# Design review of an antibody Fv against a YbgC/FadM thioesterase

The target was a YbgC/FadM family acyl-CoA thioesterase from Rhodospirillaceae, or possibly one domain of it. The site considered here consisted of β-strands and adjoining loops, with hydrophobic side chains set among charged ones.

Target sequence: MYHSNYLNFAERARTEMVRTLGIRQSDLAAGGKGHAFAVRHMGVDFLKPARLDDLLEVETAVVEVGGASMELAQIISRLDDGAVLVRLQVRLAYISLADGKPARIPPGLKAPMQAPMQAKVNETNERL

Starting Fv: VH: QVQLVQSGAEVRKPGASVTVSCKTSGYTSTFNFIVWVRQAPGQGLEWMGVIGVGSGNPYFAQKFKGRVTLTRDTSTSTVFMELSSLRSDDTAIYYCAREVVSPSISSPFDAFDFWGQGTLVTVSS VL: DIVMTQSPLSLPVTPGEAASISCRSSQSLLTSDGYNWLDWYLQKPGQSPQLLIYLASKRHTGVPHRFSGSGSGTEFTLKISRVEAEDVGVYYCMQSLQSRTFGQGTKVEIK

Predicted starting complex, target first:
């Protein structure tokens, strides 16, 4: 049950990080012939249990940007004690929406993703 | 090589404040947390708080809430611990340490793997 | 808070003998994935603490194999199979399940 809440928090954090880099998924997909980032693989490790009404923070960092893929790392921490409750490794594929096949990430898109990552996303949750 | 280098010893009077810095260098993981631990003379270790270097969010042990402030400067890879309203029983060596979240799914790790050299803070009238 | 209680608080040993240090937590440190969130640290005289054991039983890089950790739930043990002169110092357990709490320490010294 509350495990799916973590995945939702992680997904919103990834979307916000990409948006702060000037990249919106809807813009990439405009016209139905564009491109999108899609989750290809997600590793999730549930390290420590949350308590009722814990406030949580999601931190997302770009680990690697390849030719047609991007690897992200995410942690979800409890603000009460700073404990890391969940960690994620996420691999995104850059795909052509015309045929669903991997596509090369354009250099203009790739460069902002490779800059040193300082962004974070806070999520507040009254209840898990 | 990872190093944590702390600022020098301090002497203060009761009621004052003190700030100790902790500069990290060398290879670091993507997610760094800096914890603060103190040790009064002849006593054991006492955890004080933690700050996420990337997030800037601090958390404090209940005993120190209201007296400890943790901040960071990402451009210099330095964190700062300020203890206010000092009392004589705040005389202690103050350590910073790195808490690292391992990205490995098969071997989770969030222990304190590198420690600063310690900073003696003496509070006396 | 989770309270960590060590025994003994002082442990004089003869070099070459085994040593055993106990650590008890007021709450279980075992999570459903089978990990125990209990670490062991050594503080040698005049030095900063150093990590020995994490997750109750895993040796940190560079820690000699004479050190071993065991236990689960609320009861944990650090063993030194053959104590050497360099092993003197104060040993601390610490839980990291909720906040971080150290035990009182166990001083190991050569008699």
């Amino acid at each position: 049950m509350y495990h799916s809440n973590y995945l939702n928090f992680a997904e919103r954090a990834r979307t916000e990080m990409v948006r702060t880099l000037g990249i919106r998924q809807s813009d990439l997909a405009a016209g139905g012939k564009g491109h999108a980032f899609a989750v290809r693989h997600m590793g999730v490790d549930f390290l420590k249990p949350a308590r009722l009404d814990d406030l949580l923070e999601v931190e997302t960092a770009v680990v690697e940007v390849g030719g047609a893929s991007m690897e992200l790392a995410q942690i979800i921490s409890r603000l009460d004690d700073g404990a890391v409750l969940v960690r994620l490794q996420v691999r995104l594929a850059y795909i052509s929406l015309a045929d669903g096949k991997p596509a090369r990430i354009p250099p203009g898109l790739k460069a902002p993703m490779q800059a040193p990552m300082q962004a974070k996303v806070n999520e507040t949750n009254e209840r898990l | 090589q990872v190093q944590l280098v702390q600022s020098g010893a301090e002497v203060r009077k009761p009621g004052a404040s003190v700030t100790v810095s902790c500069k990290t260098s060398g290879y670091t993981s993507t997610f760094n947390f800096i914890v603060w631990v103190r040790q009064a003379p002849g006593q054991g270790l006492e955890w004080m708080g933690v700050i996420g270097v990337g997030s800037g969010n601090p958390y404090f042990a209940q005993k120190f809430k209201g007296r400890v402030t943790l901040t960071r400067d990402t451009s210099t890879s330095t964190v700062f611990m300020e203890l206010s309203s000092l009392r004589s029983d705040d005389t202690a060596i103050y350590y910073c340490a790195r808490e690292v979240v391992s990205p490995s799914i098969s071997s989770p790790f969030d222990a304190f793997d590198f420690w600063g050299q310690g900073t003696l803070v003496t509070v006396s009238s | 808070d989770i309270v960590m209680t060590q025994s003994p608080l002082s442990l004089p040993v003869t070099p070459g003998e085994a040593a055993s240090i106990s650590c008890r937590s007021s709450q279980s440190l075992l999570t459903s994935d089978g990990y125990n969130w209990l670490d062991w640290y050594l503080q040698k005289p005049g030095q900063s603490p150093q990590l020995l054991i994490y997750l109750a039983s895993k040796r940190h890089t560079g820690v000699p194999h004479r050190f071993s950790g065991s236990g689960s739930g609320t009861e944990f043990t650090l063993k030194i199979s053959r104590v050497e002169a360099e092993d003197v110092g104060v040993y601390y357990c610490m839980q990291s399940l909720q906040s971080r709490t150290f035990g009182q320490g166990t001083k190991v010294e050569i008699k």

Binder residues are marked VH or VL, and numbering runs sequentially along each chain. All structures and effects on binding were computed, and none was tested by experiment. Each candidate was compared with the baseline, the best design up to that point.

## The CDR3 loops and CDR-H2

VH Ile105Ser + VH Ser106Asp + VL Arg100Trp scored below the starting design and was dropped. Neither Fv could be placed reliably on the target, so contacts could not explain the effect of these CDR-H3 and CDR-L3 substitutions.

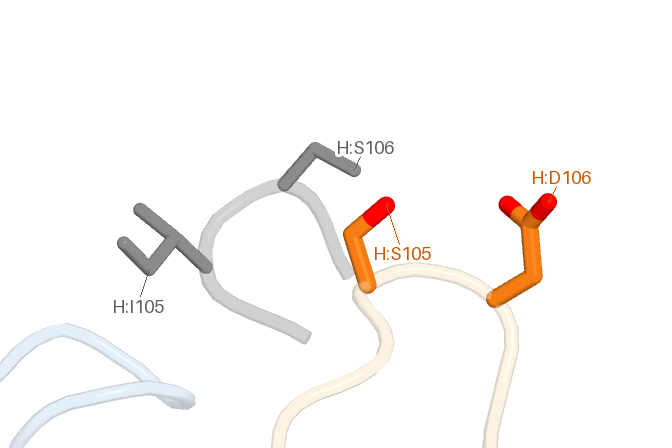
VH Ile105Ser + VH Ser106Asp are shown with the old binder laid onto the new pose, old side chains gray and new ones orange, while target residues, blue in close-ups, are too distant to appear. Each close-up shows one of several predicted models, with close polar atoms joined by dashes; the text follows the consensus of the predictions, so the two can differ.

VH Ser55Tyr, in CDR-H2, was expected to reduce affinity. The binding mode remained uncertain with the larger aromatic side chain, and the starting design stayed the baseline.

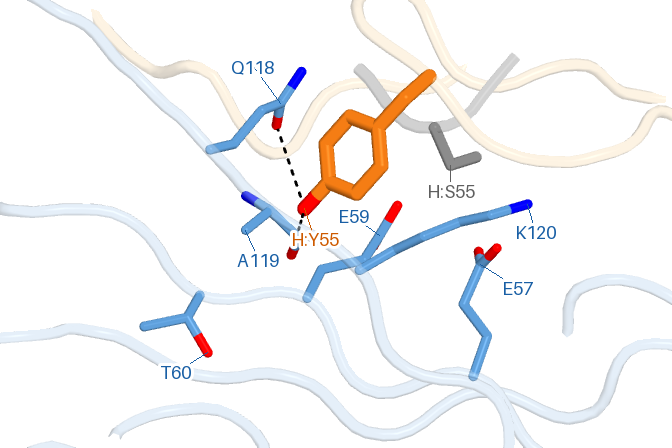
VH Ser55Tyr is shown with target Glu57, Glu59, Thr60 and Gln118 to Lys120.

## VH and the target strands

VH Ser104Phe scored above the starting design and became the baseline. The Fv now had a defined pose, in which this CDR-H3 phenylalanine grazed target Arg87 and Gln89. A ring offers a strand more surface than serine does, although such light contact explained the gain only in part.

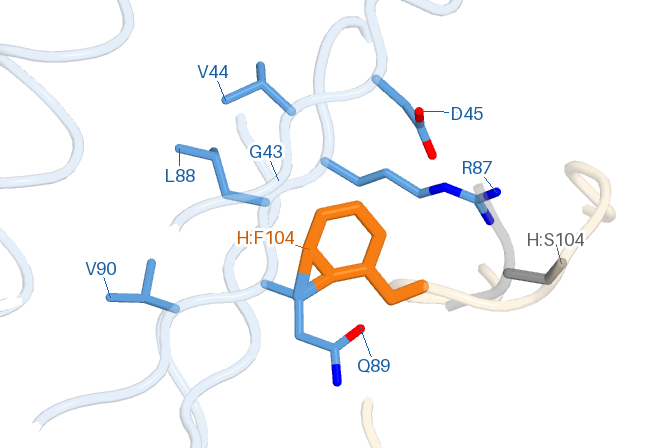
VH Ser104Phe appears beside target Gly43 to Asp45 and Arg87 to Val90.

VH Phe33Val + VH Ser102Asn scored far below the baseline and was discarded. Previously, VH Phe33 in CDR-H1 had rested on target Ile75 and Val84, and the VH Ser102 backbone had hydrogen-bonded to target Arg87. Afterward, no reliable pose remained. Valine may have been too short to cover the hydrophobic patch, but the pair could not separate that from an effect of asparagine.

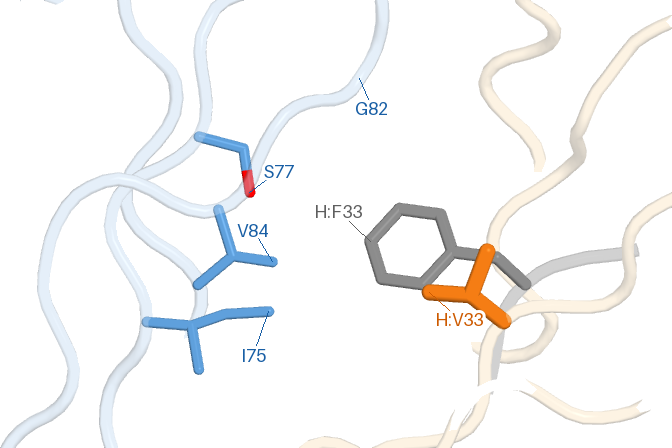
VH Phe33Val is shown with target Ile75, Ser77, Gly82 and Val84.

## CDR-L3 and the target arginines

VL Gln98Tyr was expected to enhance affinity and was carried forward. Glutamine had lain against target Arg51 and hydrogen-bonded to it. Tyrosine gave up that bond but packed against both Arg51 and Arg78 of the target. Aromatic rings pair well with arginine's flat, charged end, which plausibly outweighed the loss.

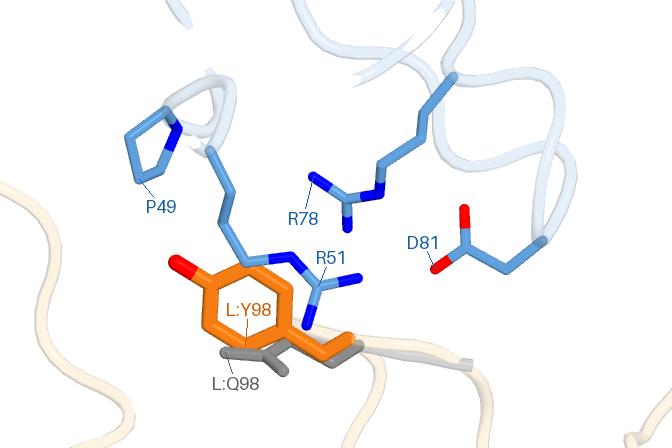
VL Gln98Tyr appears with target Pro49, Arg51, Arg78 and Asp81.

At the same position, VL Tyr98Glu scored far below the baseline, so tyrosine stayed. The arginine packing gave way to an uncertain pose. Glutamate's complementary charge was apparently no substitute for a broad packing surface, and nearby target Asp81 may have repelled it.

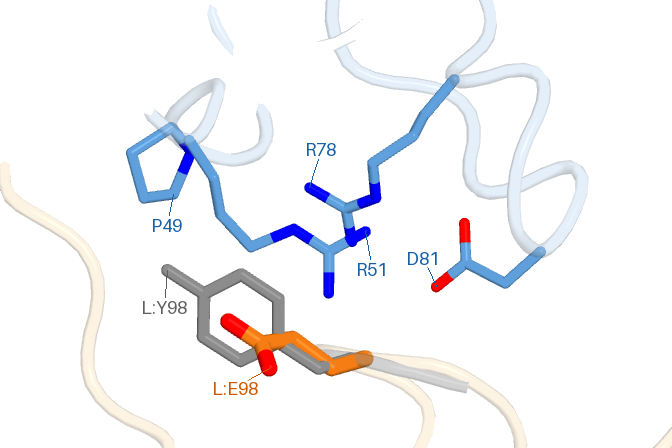
VL Tyr98Glu appears with target Pro49, Arg51, Arg78 and Asp81.

## CDR-H3 and its neighboring loops

VH Ser107Asp + VH Asp110Glu scored above the baseline, and both substitutions were kept. VH Asp107 made a backbone hydrogen bond to target Arg87, where serine had lacked a stable contact. VH Glu110 preserved the salt bridge to target Lys48 and also reached target Val84, which VH Phe33 stopped touching. The longer acid may have fitted better, though either substitution could have supplied the gain.

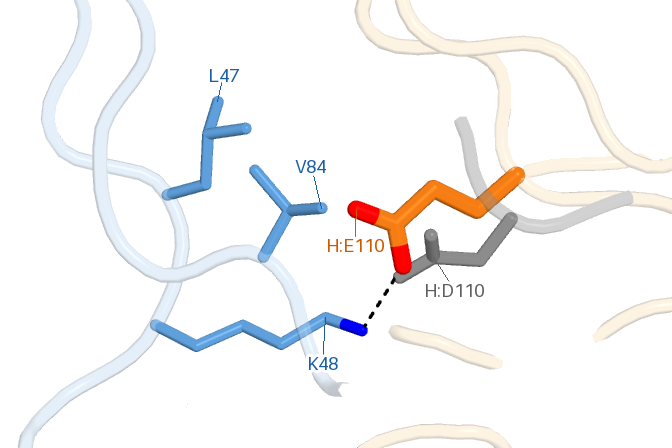
VH Asp110Glu is shown with target Leu47, Lys48 and Val84.

VH Gly54Asn + VH Ile105Ser was expected to enhance affinity and became the baseline. In CDR-H2, VH Asn54 brushed target Glu59 and Gln118, whereas glycine had made no lasting contact. VH position 105 lost its backbone hydrogen bond to target Arg87. These contacts did not readily explain the improvement.

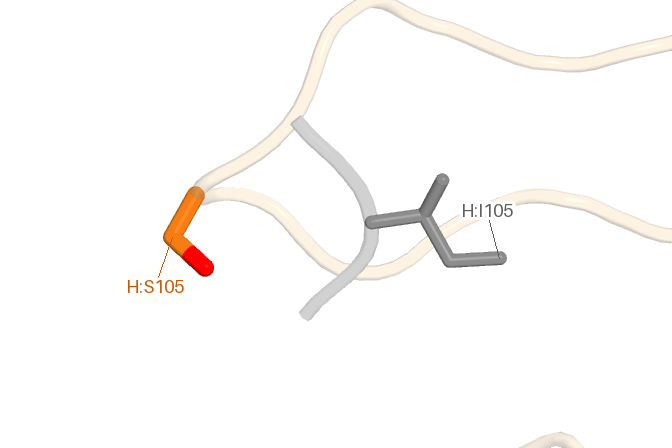
VH Ile105Ser is shown with the old binder laid onto the new pose and no target residue within drawing range.

VH Glu110Asp + VL Arg100Trp scored below the baseline and was not retained. The shorter acid still formed a salt bridge with target Lys48. Tryptophan replaced arginine's hydrogen bond to the target Asp81 backbone with packing against target Asp81 and Ala83. VH Trp47 and VL Ser99 also gained contacts with that aspartate, but VH Ser102, Pro103 and Ser106 lost hydrogen bonds to target Arg87. The pair seemed to favor the target loop at the expense of the strand.

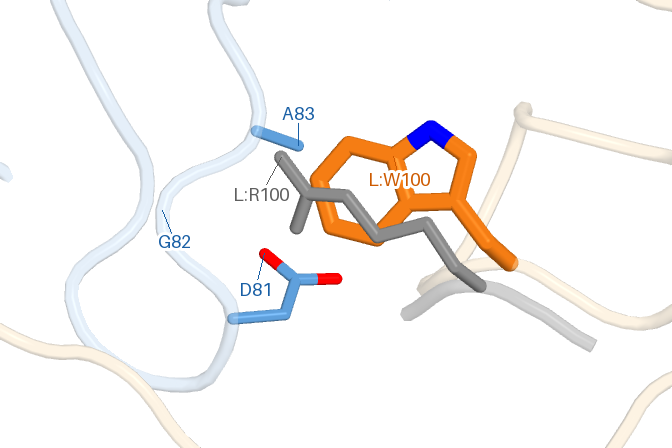
VL Arg100Trp appears beside target Asp81, Gly82 and Ala83.

With VH Gly52Ser + VH Ser105Val + VL Asp33Glu, the candidate scored above the baseline and replaced it. VH Ser52 hydrogen-bonded to target Glu59, where glycine had made no stable contact, and VH Ser55 gained a bond to the same carboxylate. VH Val105 restored the backbone bond to target Arg87 seen with isoleucine, suggesting that a β-branched residue helped shape the loop. VL Glu33 lay against target Phe46, as aspartate had.

Elsewhere, VH Val101 gained packing against target Arg87, VH Ser102 and Pro103 lost hydrogen bonds to it, and VH Phe104 left target Gly43. The hydroxyls around target Glu59 were a plausible benefit, but no substitution was tested alone.

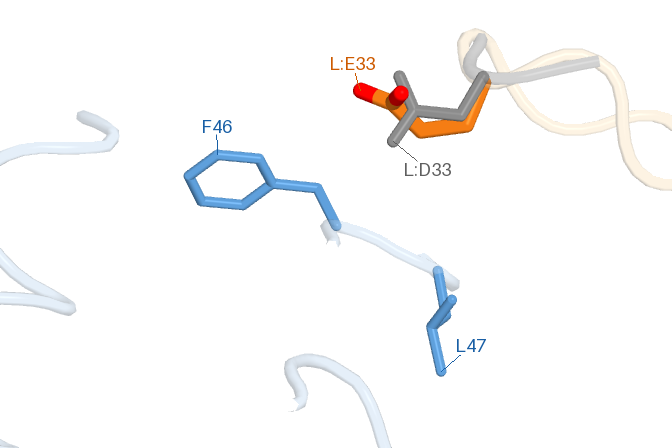
VL Asp33Glu is shown with target Phe46 and Leu47.

VH Ser102Asp + VH Phe109Asn scored about level with the baseline and was not adopted. VH position 102 still bonded to target Arg87 through its backbone, which may explain its tolerance of a new side chain. VH position 109 had no persistent target contact in either form. VH Pro103 lost its packing against target Leu88 without evident net cost.

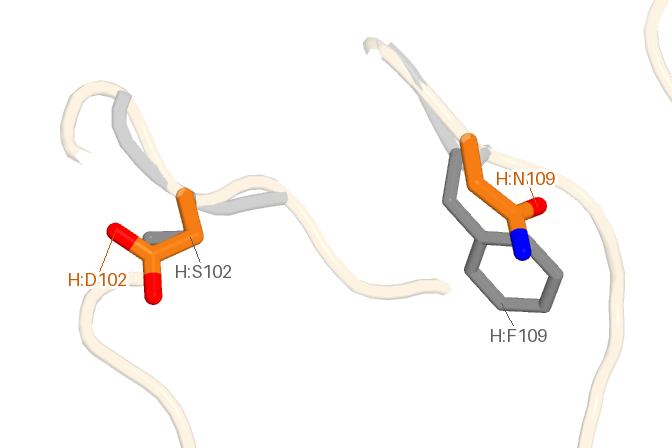
VH Ser102Asp + VH Phe109Asn are shown with no target residue near enough to draw.

## Aromatic positions across VH and VL

VH Phe33Ile was expected to reduce affinity, and phenylalanine was retained. The ring had packed against target Ile75, which isoleucine scarcely reached. VH Ser55 also lost its hydrogen bond to target Glu59, while VH Val101 and Pro103 lost packing against target Arg87 and Leu88, respectively. Consistent with the earlier valine candidate, this suggested that the position needed the ring's size and shape as well as its hydrophobicity.

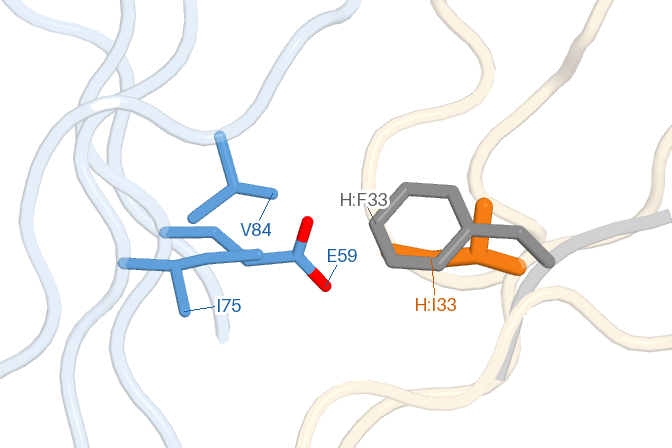
VH Phe33Ile appears with target Glu59, Ile75 and Val84.

On its own, VH Phe109Asn left predicted affinity essentially unchanged, and the baseline stood. Neither side chain engaged the target consistently, so this ring appeared dispensable.

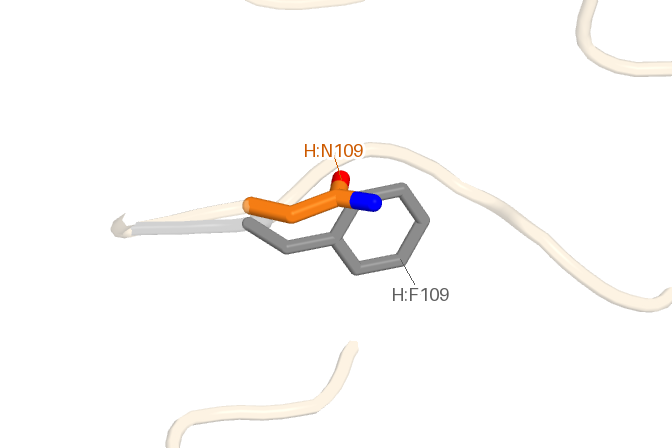
VH Phe109Asn is shown with no target residue within drawing range.

VH Tyr59Glu + VL Ser96Pro scored far below the baseline and was dropped. Glutamate kept tyrosine's packing against target Leu79, Asp81 and Gly82 but lost its hydrogen bond to target Glu57. VL Pro96 only grazed target Lys48 and Ala83, whereas the serine backbone had hydrogen-bonded to that lysine.

VH Lys65 gained a salt bridge to target Asp80, and CDR-H3 traded some strand packing for hydrogen bonds to target Arg87. Repulsion from an acidic patch and proline's constraint on CDR-L3 were both plausible causes of the decline.

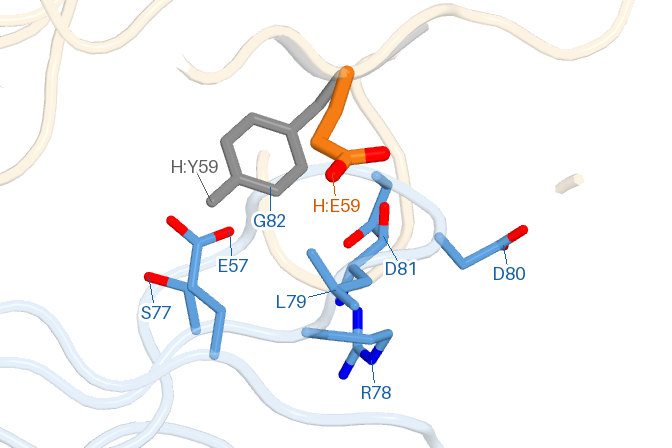
VH Tyr59Glu is shown with target Glu57 and Ser77 to Gly82.

VH Ser102Asp + VL Trp37Phe scored on a par with the baseline, which was kept. The backbone bond from VH position 102 to target Arg87 again survived. In CDR-L1, phenylalanine preserved the packing against target Leu47 and Lys48 but, lacking the indole NH, lost the hydrogen bond to the leucine's backbone. Packing gained by VH Phe33, Pro103 and Phe109 may have offset this and the losses at VH Val101 and Pro108.

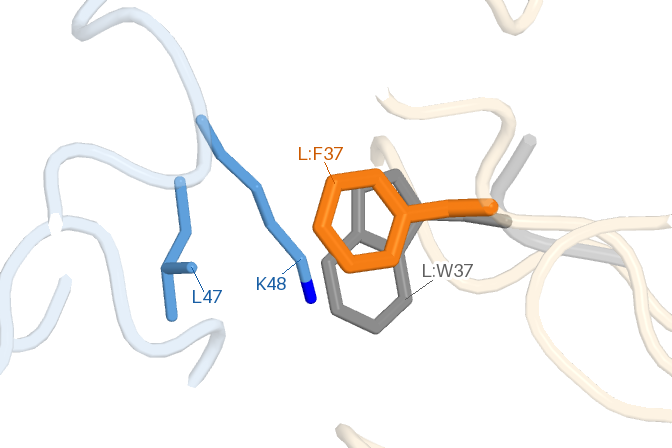
VL Trp37Phe appears beside target Leu47 and Lys48.

## The whole interface

The best design scored far above the start and had a confidently predicted interface. It carried VH Gly52Ser + Gly54Asn + Ser104Phe + Ile105Val + Ser107Asp + Asp110Glu, together with VL Asp33Glu + Gln98Tyr.

Final Fv: VH: QVQLVQSGAEVRKPGASVTVSCKTSGYTSTFNFIVWVRQAPGQGLEWMGVISVNSGNPYFAQKFKGRVTLTRDTSTSTVFMELSSLRSDDTAIYYCAREVVSPFVSDPFEAFDFWGQGTLVTVSS VL: DIVMTQSPLSLPVTPGEAASISCRSSQSLLTSEGYNWLDWYLQKPGQSPQLLIYLASKRHTGVPHRFSGSGSGTEFTLKISRVEAEDVGVYYCMQSLYSRTFGQGTKVEIK

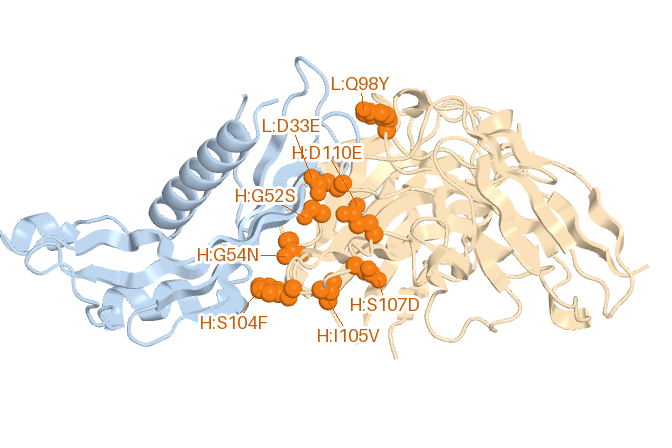
The final complex is shown with the target pale blue, the binder pale orange and side chains that differ from the start as orange spheres.

On the target strands, the predictions favored aromatic cover: VH Phe31 and Phe33 over target Ile75, and VH Phe104 over target Val63 and Ala73. VH Val101 and Pro103 added packing, while the backbones of VH Ser102 and Val105 bonded to target Arg87. The strand acids were met by neutral hydroxyls, with VH Ser52 and Ser55 at target Glu59 and VH Tyr59 at target Glu57.

Around the target loops, the models favored an acid at VH 110 for target Lys48, aromatics at VL 35 and 37 for target Leu47, and VL Tyr98 against target Arg51 and Arg78. VL Ser96 and Arg100 supplied hydrogen bonds to target Lys48 and Asp81, respectively. Several of these positions were never varied, so their roles rested on modeled contacts alone.

The predictions argued against smaller aliphatic residues at VH 33, glutamate at VL 98 and, in the starting design, tyrosine at VH 55. Glutamate at VH 59, proline at VL 96 and tryptophan at VL 100 were also suspect, though tried only in combinations. Aspartate at VH 102, asparagine at VH 109 and phenylalanine at VL 37 appeared tolerated but brought no predicted gain.